The target was PyrR, a bacterial protein that regulates pyrimidine biosynthesis genes and also acts as a uracil phosphoribosyltransferase. The site was a patch of loops and helical segments with several hydrophobic side chains.

Target sequence: MGETQNILNAADIDRILKRMAQEILEAHKGAPIALIGIHTRGVYLARRLQQNIKAFEATELPVGEIDITLYRDDWTQLTPHPVVKTTQIPFSVNGKRIVLVDDVLYTGRTIRAAMDAIVDFGRPGRIELAVLIDRGHRELPIQSNYTGQCIRTGKTDMINVLLKECDQEDRVVLEIR

Starting minibinder, 76 residues: QKEEERLAEYHYRLLEQLAKIFEYVLKNPELRPSPASLKRWQKILDYLGKRHPNNPRIQKKVKKLRRYLEEIKKRQ

Predicted starting complex, target first:
């Protein structure tokens, strides 16, 4: 590994997700919304946001999950072959205010694929984006509505978001290459 | 041919994902998928059917999903 920097610890992530939950609530002023997490870590972050919102307002938002593999431009030739996760949207997206959740915003291509996936399920009234980390280097005109932290990175750097649900710890790590 | 078996499993999981989409659309008759979505779904099924001609599980799923897609198209 090249040089490694710890950017966020567990307390930082918890504080940031609570702030983002409050921003989401304020922006929607009690209008019904749903969360959709992008597999894998976006799903865990969406459920944490759901829990924070439940704690703040005693409201349990619907949470959906999507796998975007089928919507990638290179889906036929992916190597190594990814584990395809489950897409489950247990609510109607029609007219719904959707907050799409992911761990890292980079080029925007993952988000474009996720929006294509959502519209196959109906016509949402609005799609917003929440990401824990914005690392820059956009290749598409896509911005998050709710951002945990912006981090300036080089193109070859790696941002790794670790979450207790699948990595046994909460941490954001920058690996400089 | 372990690589071919892994590819078939990956592609079968994609067919399962597509099946969930088709089932959702069929259960919601108000939905009108775009012509672009219908074309893309058709291309996916055509590709996967041709890619795995000797895989019975994939062939059965592709055949089923082609019937679902035709049902969806009829509602347009």
């Amino acid at each position: 590994m090249g040089e490694t920097q710890n950017i966020l610890n567990a307390a930082d992530i918890d504080r940031i997700l609570k702030r983002m939950a409050q921003e989401i609530l304020e922006a929607h002023k009690g209008a019904p919304i749903a969360l959709i997490g992008i597999h894998t870590r976006g799903v865990y972050l969406a459920r944490r946001l759901q829990q924070n919102i439940k704690a703040f307002e005693a409201t349990e938002l619907p949470v959906g999950e999507i796998d975007i593999t089928l919507y990638r431009d290179d889906w036929t030739q992916l190597t190594p072959h990814p584990v395809v996760k489950t897409t489950q949207i247990p609510f109607s997206v029609n007219g719904k205010r959707i907050v799409l959740v992911d761990d890292v915003l980079y080029t925007g291509r993952t988000i474009r694929a996720a929006m294509d996936a959502i519209v196959d399920f109906g016509r949402p009234g609005r799609i917003e984006l929440a990401v824990l980390i914005d690392r820059g280097h956009r290749e598409l005109p896509i911005q998050s509505n709710y951002t945990g932290q912006c981090i300036r990175t080089g193109k070859t750097d790696m941002i790794n978001v670790l979450l207790k649900e699948c990595d046994q710890e909460d941490r954001v790590v920058l690996e400089i290459r | 041919q372990k690589e071919e078996e892994r590819l078939a499993e990956y592609h079968y999981r994609l067919l399962e994902q597509l099946a969930k989409i088709f089932e959702y659309v069929l259960k919601n008759p108000e939905l009108r998928p775009s012509p672009a979505s219908l074309k893309r779904w058709q291309k996916i099924l055509d590709y996967l059917g041709k890619r795995h001609p000797n895989n019975p599980r994939i062939q059965k799923k592709v055949k089923k999903l082609r019937r679902y897609l035709e049902e969806i198209k009829k509602r347009q």

All structures and binding outcomes described here were computed, not measured.

The binder's first helix laid Y10, L14 and L18 across target T69, L70, W75 and V84, and reached target F121 through I21 and Y24. Its second helix set I44, Y47 and L48 against target W75, while S37 and W41 hydrogen-bonded to target D120. Each round edited the baseline, meaning the best binder so far.

Round 1 tried L14F, Q17M and I44V, and predicted binding deteriorated sharply. All three original side chains had touched target L70, and Q17 had also hydrogen-bonded to target T87. The variant had no reliable placement on the target, so the cause could not be traced. The starting design remained the baseline.

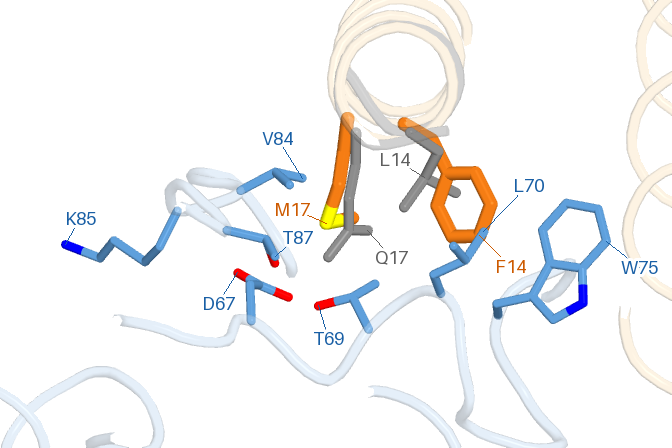
Binder edits Q17M and L14F are shown with old side chains in gray, new ones in orange, and target residues, including L70, W75 and T87, in blue. In every panel, a dashed line is a polar contact in that particular model; only those that persist from model to model count as bonds in the text.

In round 2, the computed outcome for Q17N, Y24F and L48I was a gain. The shorter N17 gave up target L70 and hydrogen-bonded to the backbone of target K85 and T87, suggesting that its amide suited that loop. F24 stayed against target F121 without the tyrosine's hydrogen bond, I48 kept target W75, and binder K20 picked up target T86. All three edits entered the baseline.

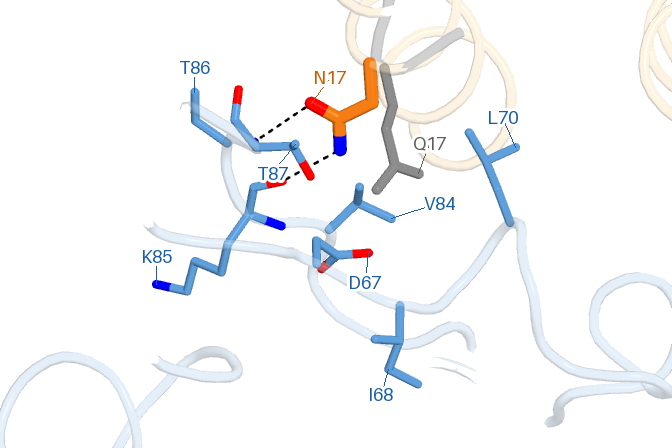
Binder edit Q17N is shown beside target K85, T86 and T87.

Once round 3 introduced Y10M, L14W and L18F, the modelled interaction weakened greatly. Y10 had nestled among target T69, H81, P82 and V84 and hydrogen-bonded to the backbone of target W75. Methionine instead met target T79 and P80. W14 and F18 kept their positions' partners, but binder N17 lost its backbone bonds, so the added bulk may have displaced the first helix. The edits were dropped.

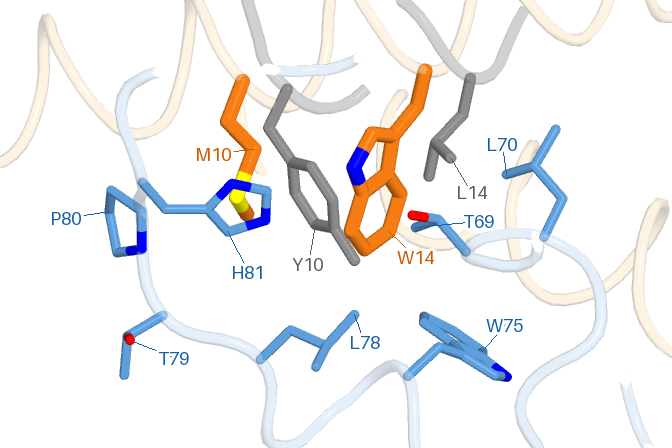
Binder edits Y10M and L14W are shown with target L70, W75, T79 and P80.

Carrying L14Q, L18F, I44V and Y47I, the round 4 binder was predicted to attach far less firmly than the baseline and was discarded. The replaced residues had together covered target L70 and W75. No dependable complex emerged, though placing a polar glutamine against this hydrophobic patch was one plausible cost.

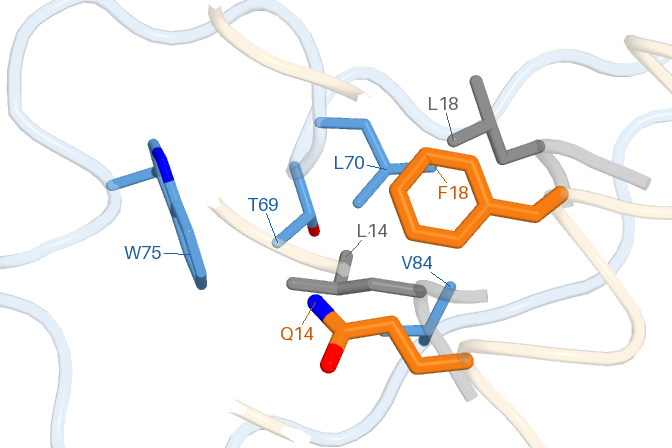
Binder edits L14Q and L18F are shown near target T69, L70, W75 and V84.

After K20V, P33L and I44V in round 5, the binder was expected to bind tighter. V20 exchanged target T86 for T87 and F121, plausibly extending the first helix's hydrophobic face. In the loop, L33 rested on target D120, where proline had made no lasting contact. V44 kept target L70 and W75, while binder W41 shifted its packing from target D120 to L70 and Y71. The three edits were carried forward together.

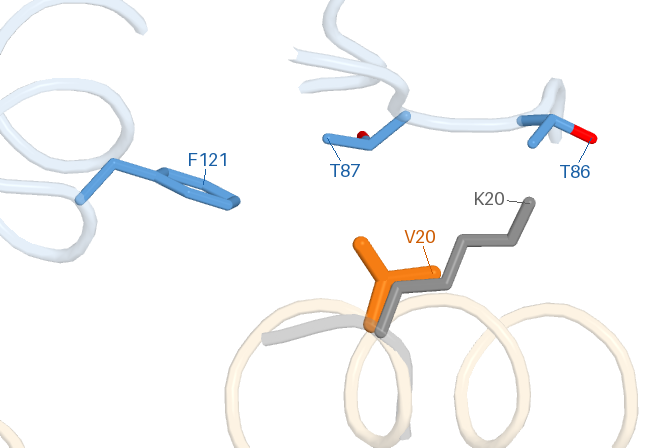
Binder edit K20V is shown with target T86, T87 and F121.

For the round 6 variant, with L14E, F24Y, S37E and R40Q, computed binding deteriorated severely. No trustworthy arrangement was found, but charge offered a possible explanation: one glutamate replaced a leucine lying among target L70, W75 and V84, and the other replaced a serine bonded to the acidic target D120. The baseline stood.

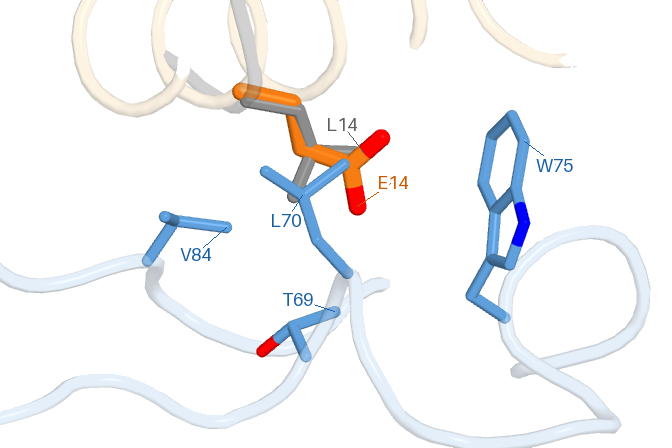
Binder edit L14E is overlaid on the baseline's pose, near target T69, L70, W75 and V84.

Against the baseline, the predicted outcome for Y10G, L14I, V25T and S37R in round 7 was a loss. Glycine removed the tyrosine's hydrogen bond and nearly all its packing. I14 kept the leucine's partners, and T25 made no regular contact. R37 formed salt bridges with target D116 and D120, but these apparently could not offset what was lost elsewhere. None of the edits was kept.

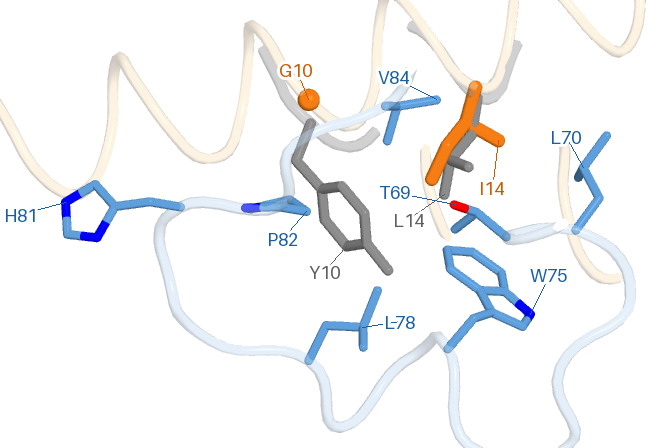
Binder edits L14I and Y10G are shown with target L70, W75, H81, P82 and V84.

With Y10M, S37Y and Y47S in round 8, modelled binding worsened greatly, leaving the baseline in place. The edits removed two aromatic rings that had engaged the target loop around W75, and put a bulky one where serine had bonded to target D120. Either change could have hurt, but the variant's position was too uncertain to tell.

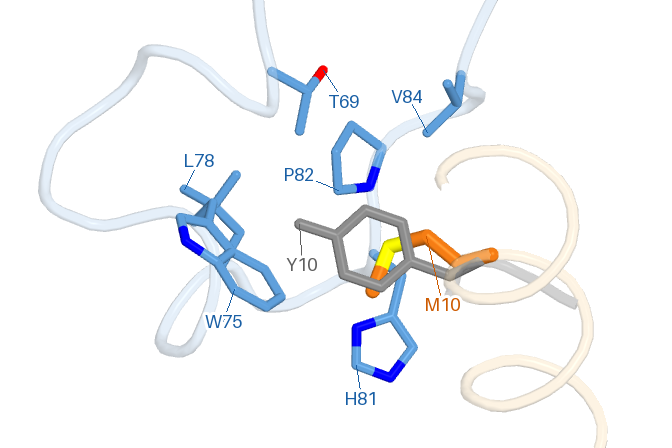
Binder edit Y10M is overlaid on the baseline's pose, beside target W75, H81, P82 and V84.

Once L7V, L31R and Y47A were introduced in round 9, the predicted interaction weakened drastically. Position 7 moved from target H81 to L78, and R31 left target F121 to hydrogen-bond to the backbone of target G122. A47 still reached target W75 but no longer T76. Thinner packing at both ends of the site may have outweighed the new bond, and the variant was set aside.

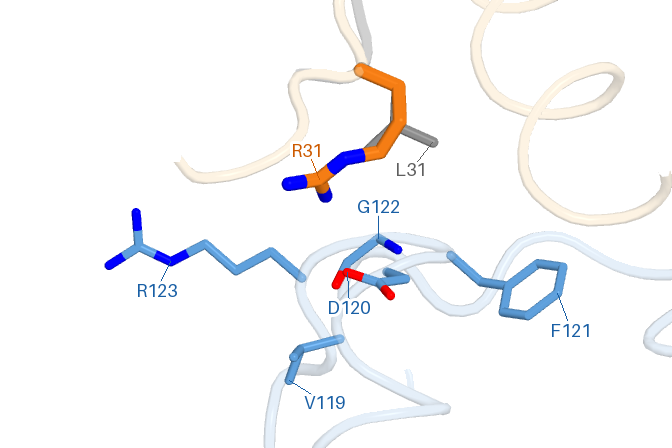
Binder edit L31R is shown near target F121, G122 and R123.

Carrying V25A, L31V, S34P and A36K, the round 10 binder was computed to attach more firmly. The direct contacts explained little: V31 stayed on target F121, A25 had no persistent partner, P34 grazed target V119 and D120, and K36 grazed target D116. Binder W41, however, regained its hydrogen bond to target D120. Proline may have steadied the loop, and lysine may have complemented the acidic surface. All four edits joined the baseline.

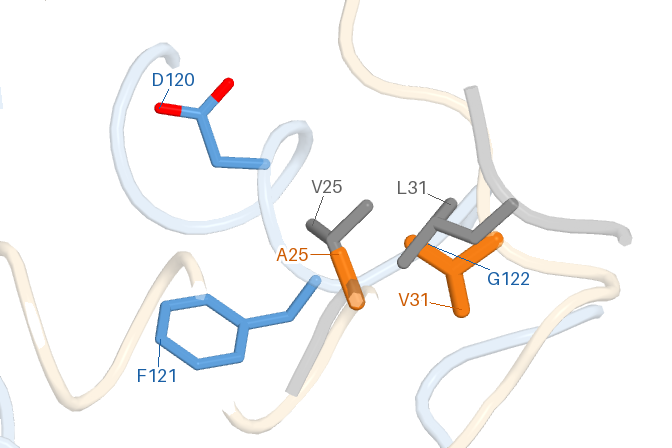
Binder edits L31V and V25A are shown with target D120, F121 and G122.

After L7E, L33F and P34A in round 11, the binder was expected to bind more loosely. E7 still met target H81 and F33 still met target D120, while A34 lost the proline's faint contacts. Elsewhere, binder V20 parted from target F121 and binder W41 lost its bond to target D120, perhaps because the altered loop sat differently. The baseline was retained.

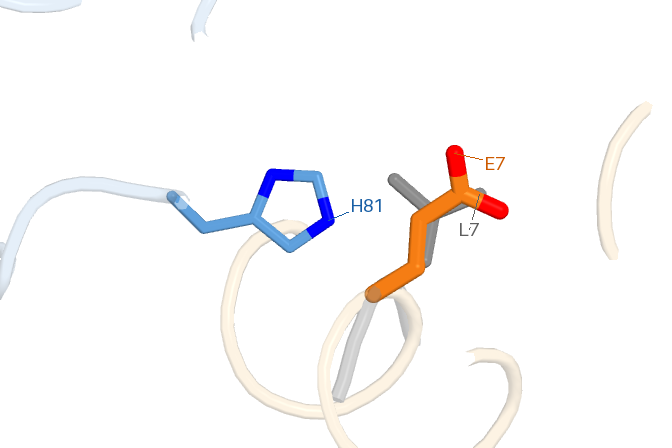
Binder edit L7E is shown beside target H81.

For the F24Y, R40Y and W41Y variant of round 12, predicted binding deteriorated. Every new tyrosine made hydrogen bonds: Y24 to the backbone of target F91 and F121, Y40 to target W75 and the L70 backbone, and Y41 to target Y71 and D120. However, the tryptophan's packing against target L70 and Y71 disappeared, as did that of binder I21 against target Y71. Hydroxyls must shed water to bond at an interface, so the exchange may have returned less than it cost. These edits were not kept.

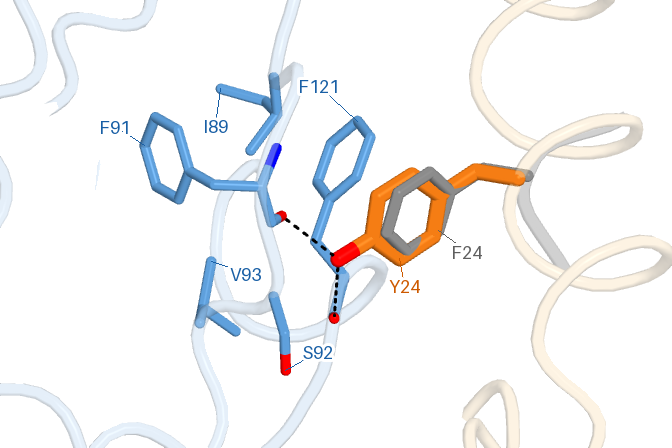
Binder edit F24Y is shown with target I89, F91 and F121.

In round 13, the modelled outcome for H11R, L18F and S37D was a large loss, and the baseline stayed. H11 had only brushed target W75, whereas L18 had lain against target L70 and S37 had bonded to target D120. Without a credible complex, crowding by phenylalanine and repulsion between the aspartates remained conjectures.

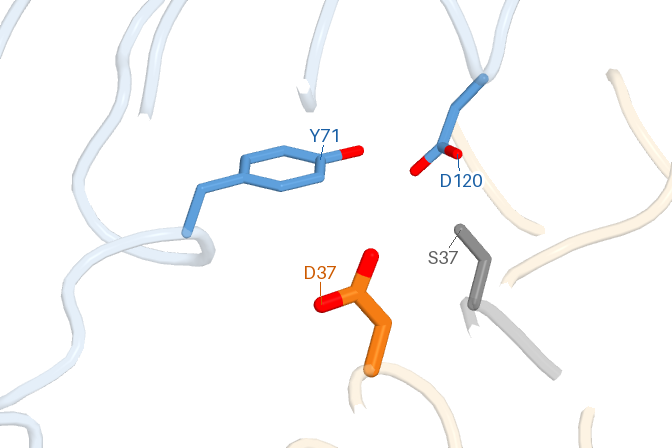
Binder edit S37D is shown near target Y71 and D120.

With L7H, E30L and V44A in round 14, predicted binding held about level. H7 kept target H81, L30 skimmed target N94 as the glutamate had, and A44 still touched target W75, although binder I21 lost target Y71. The edited positions seemed to allow some variation, but without a gain the baseline did not change.

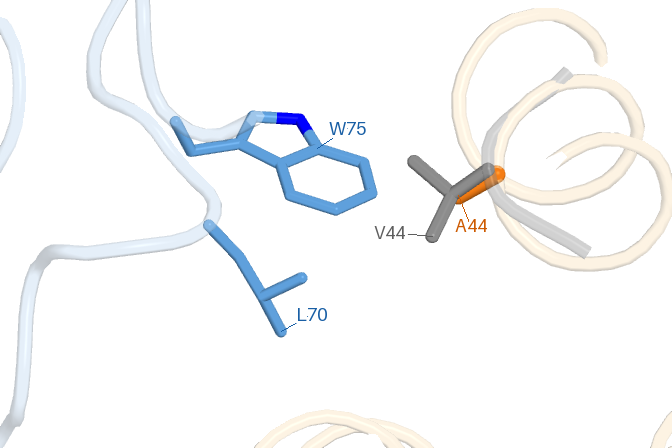
Binder edit V44A is shown with target L70 and W75.

Once round 15 brought in R6V, L14A and Y47L, the computed interaction weakened. V6 settled against target H81, but A14 kept only target L70, losing T69, W75 and V84. L47 held target T76 and let go of W75. The smaller side chains probably left the hydrophobic patch underfilled, and the edits were dropped.

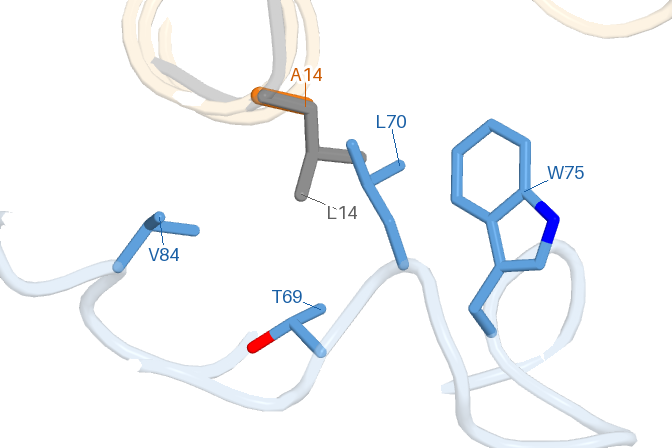
Binder edit L14A is shown among target T69, L70, W75 and V84.

Carrying R13F, L18H and L33H, the round 16 binder was predicted to attach much less firmly and was also discarded. F13 scarcely reached target V84, on which the arginine had rested. H18 set a polar ring against target L70, probably a poor match, and H33 bonded to the backbone of target D120. Binder R40 gained a salt bridge to that aspartate, but binder V20 lost target T87 and binder V31 lost target F121.

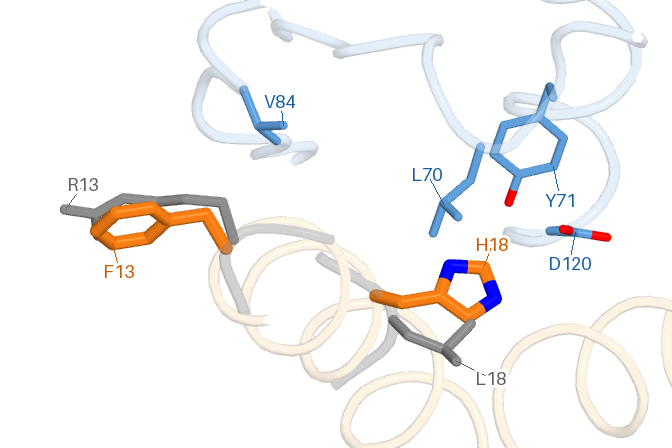
Binder edits L18H and R13F are shown with target L70, Y71, V84 and D120.

The best design overall came from round 10. It carried Q17N, K20V, Y24F, V25A, L31V, P33L, S34P, A36K, I44V and L48I, and was predicted to bind far better than the start, with a confidently modelled interface.

Final sequence: QKEEERLAEYHYRLLENLAVIFEFALKNPEVRLPPKSLKRWQKVLDYIGKRHPNNPRIQKKVKKLRRYLEEIKKRQ

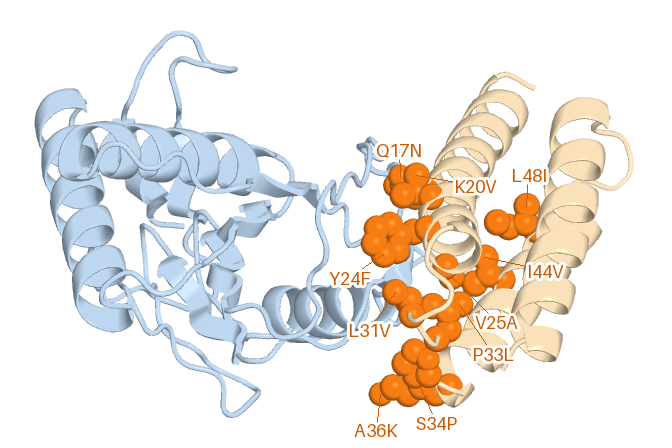
The whole final complex is shown with the target in pale blue, the binder in pale orange, and side chains that differ from the start as orange spheres.

Because edits always came in groups, the lessons for single positions are inferences. The predictions favored a close hydrophobic fit over target L70, W75 and V84, built on leucines at binder positions 14 and 18 and tyrosines at 10 and 47. Every variant that altered any of these four fared worse. Aliphatic side chains at binder positions 44 and 48 completed the cover of target W75, with a small one tolerated at 44. Around target F121, the favored binder residues were nonpolar: V20, I21, F24 and V31.

The predictions also favored a few well-placed polar contacts: asparagine at binder position 17 for the backbone of target K85 and T87, and a small serine at 37 and tryptophan at 41 for target D120, next to a binder loop carrying L33 and P34. They disfavored designs that put polar or oversized side chains at binder positions 14 and 18, shrank position 14, removed the rings at 10 and 47, placed an acid at 37, or gave up hydrophobic packing for extra hydrogen bonds and salt bridges.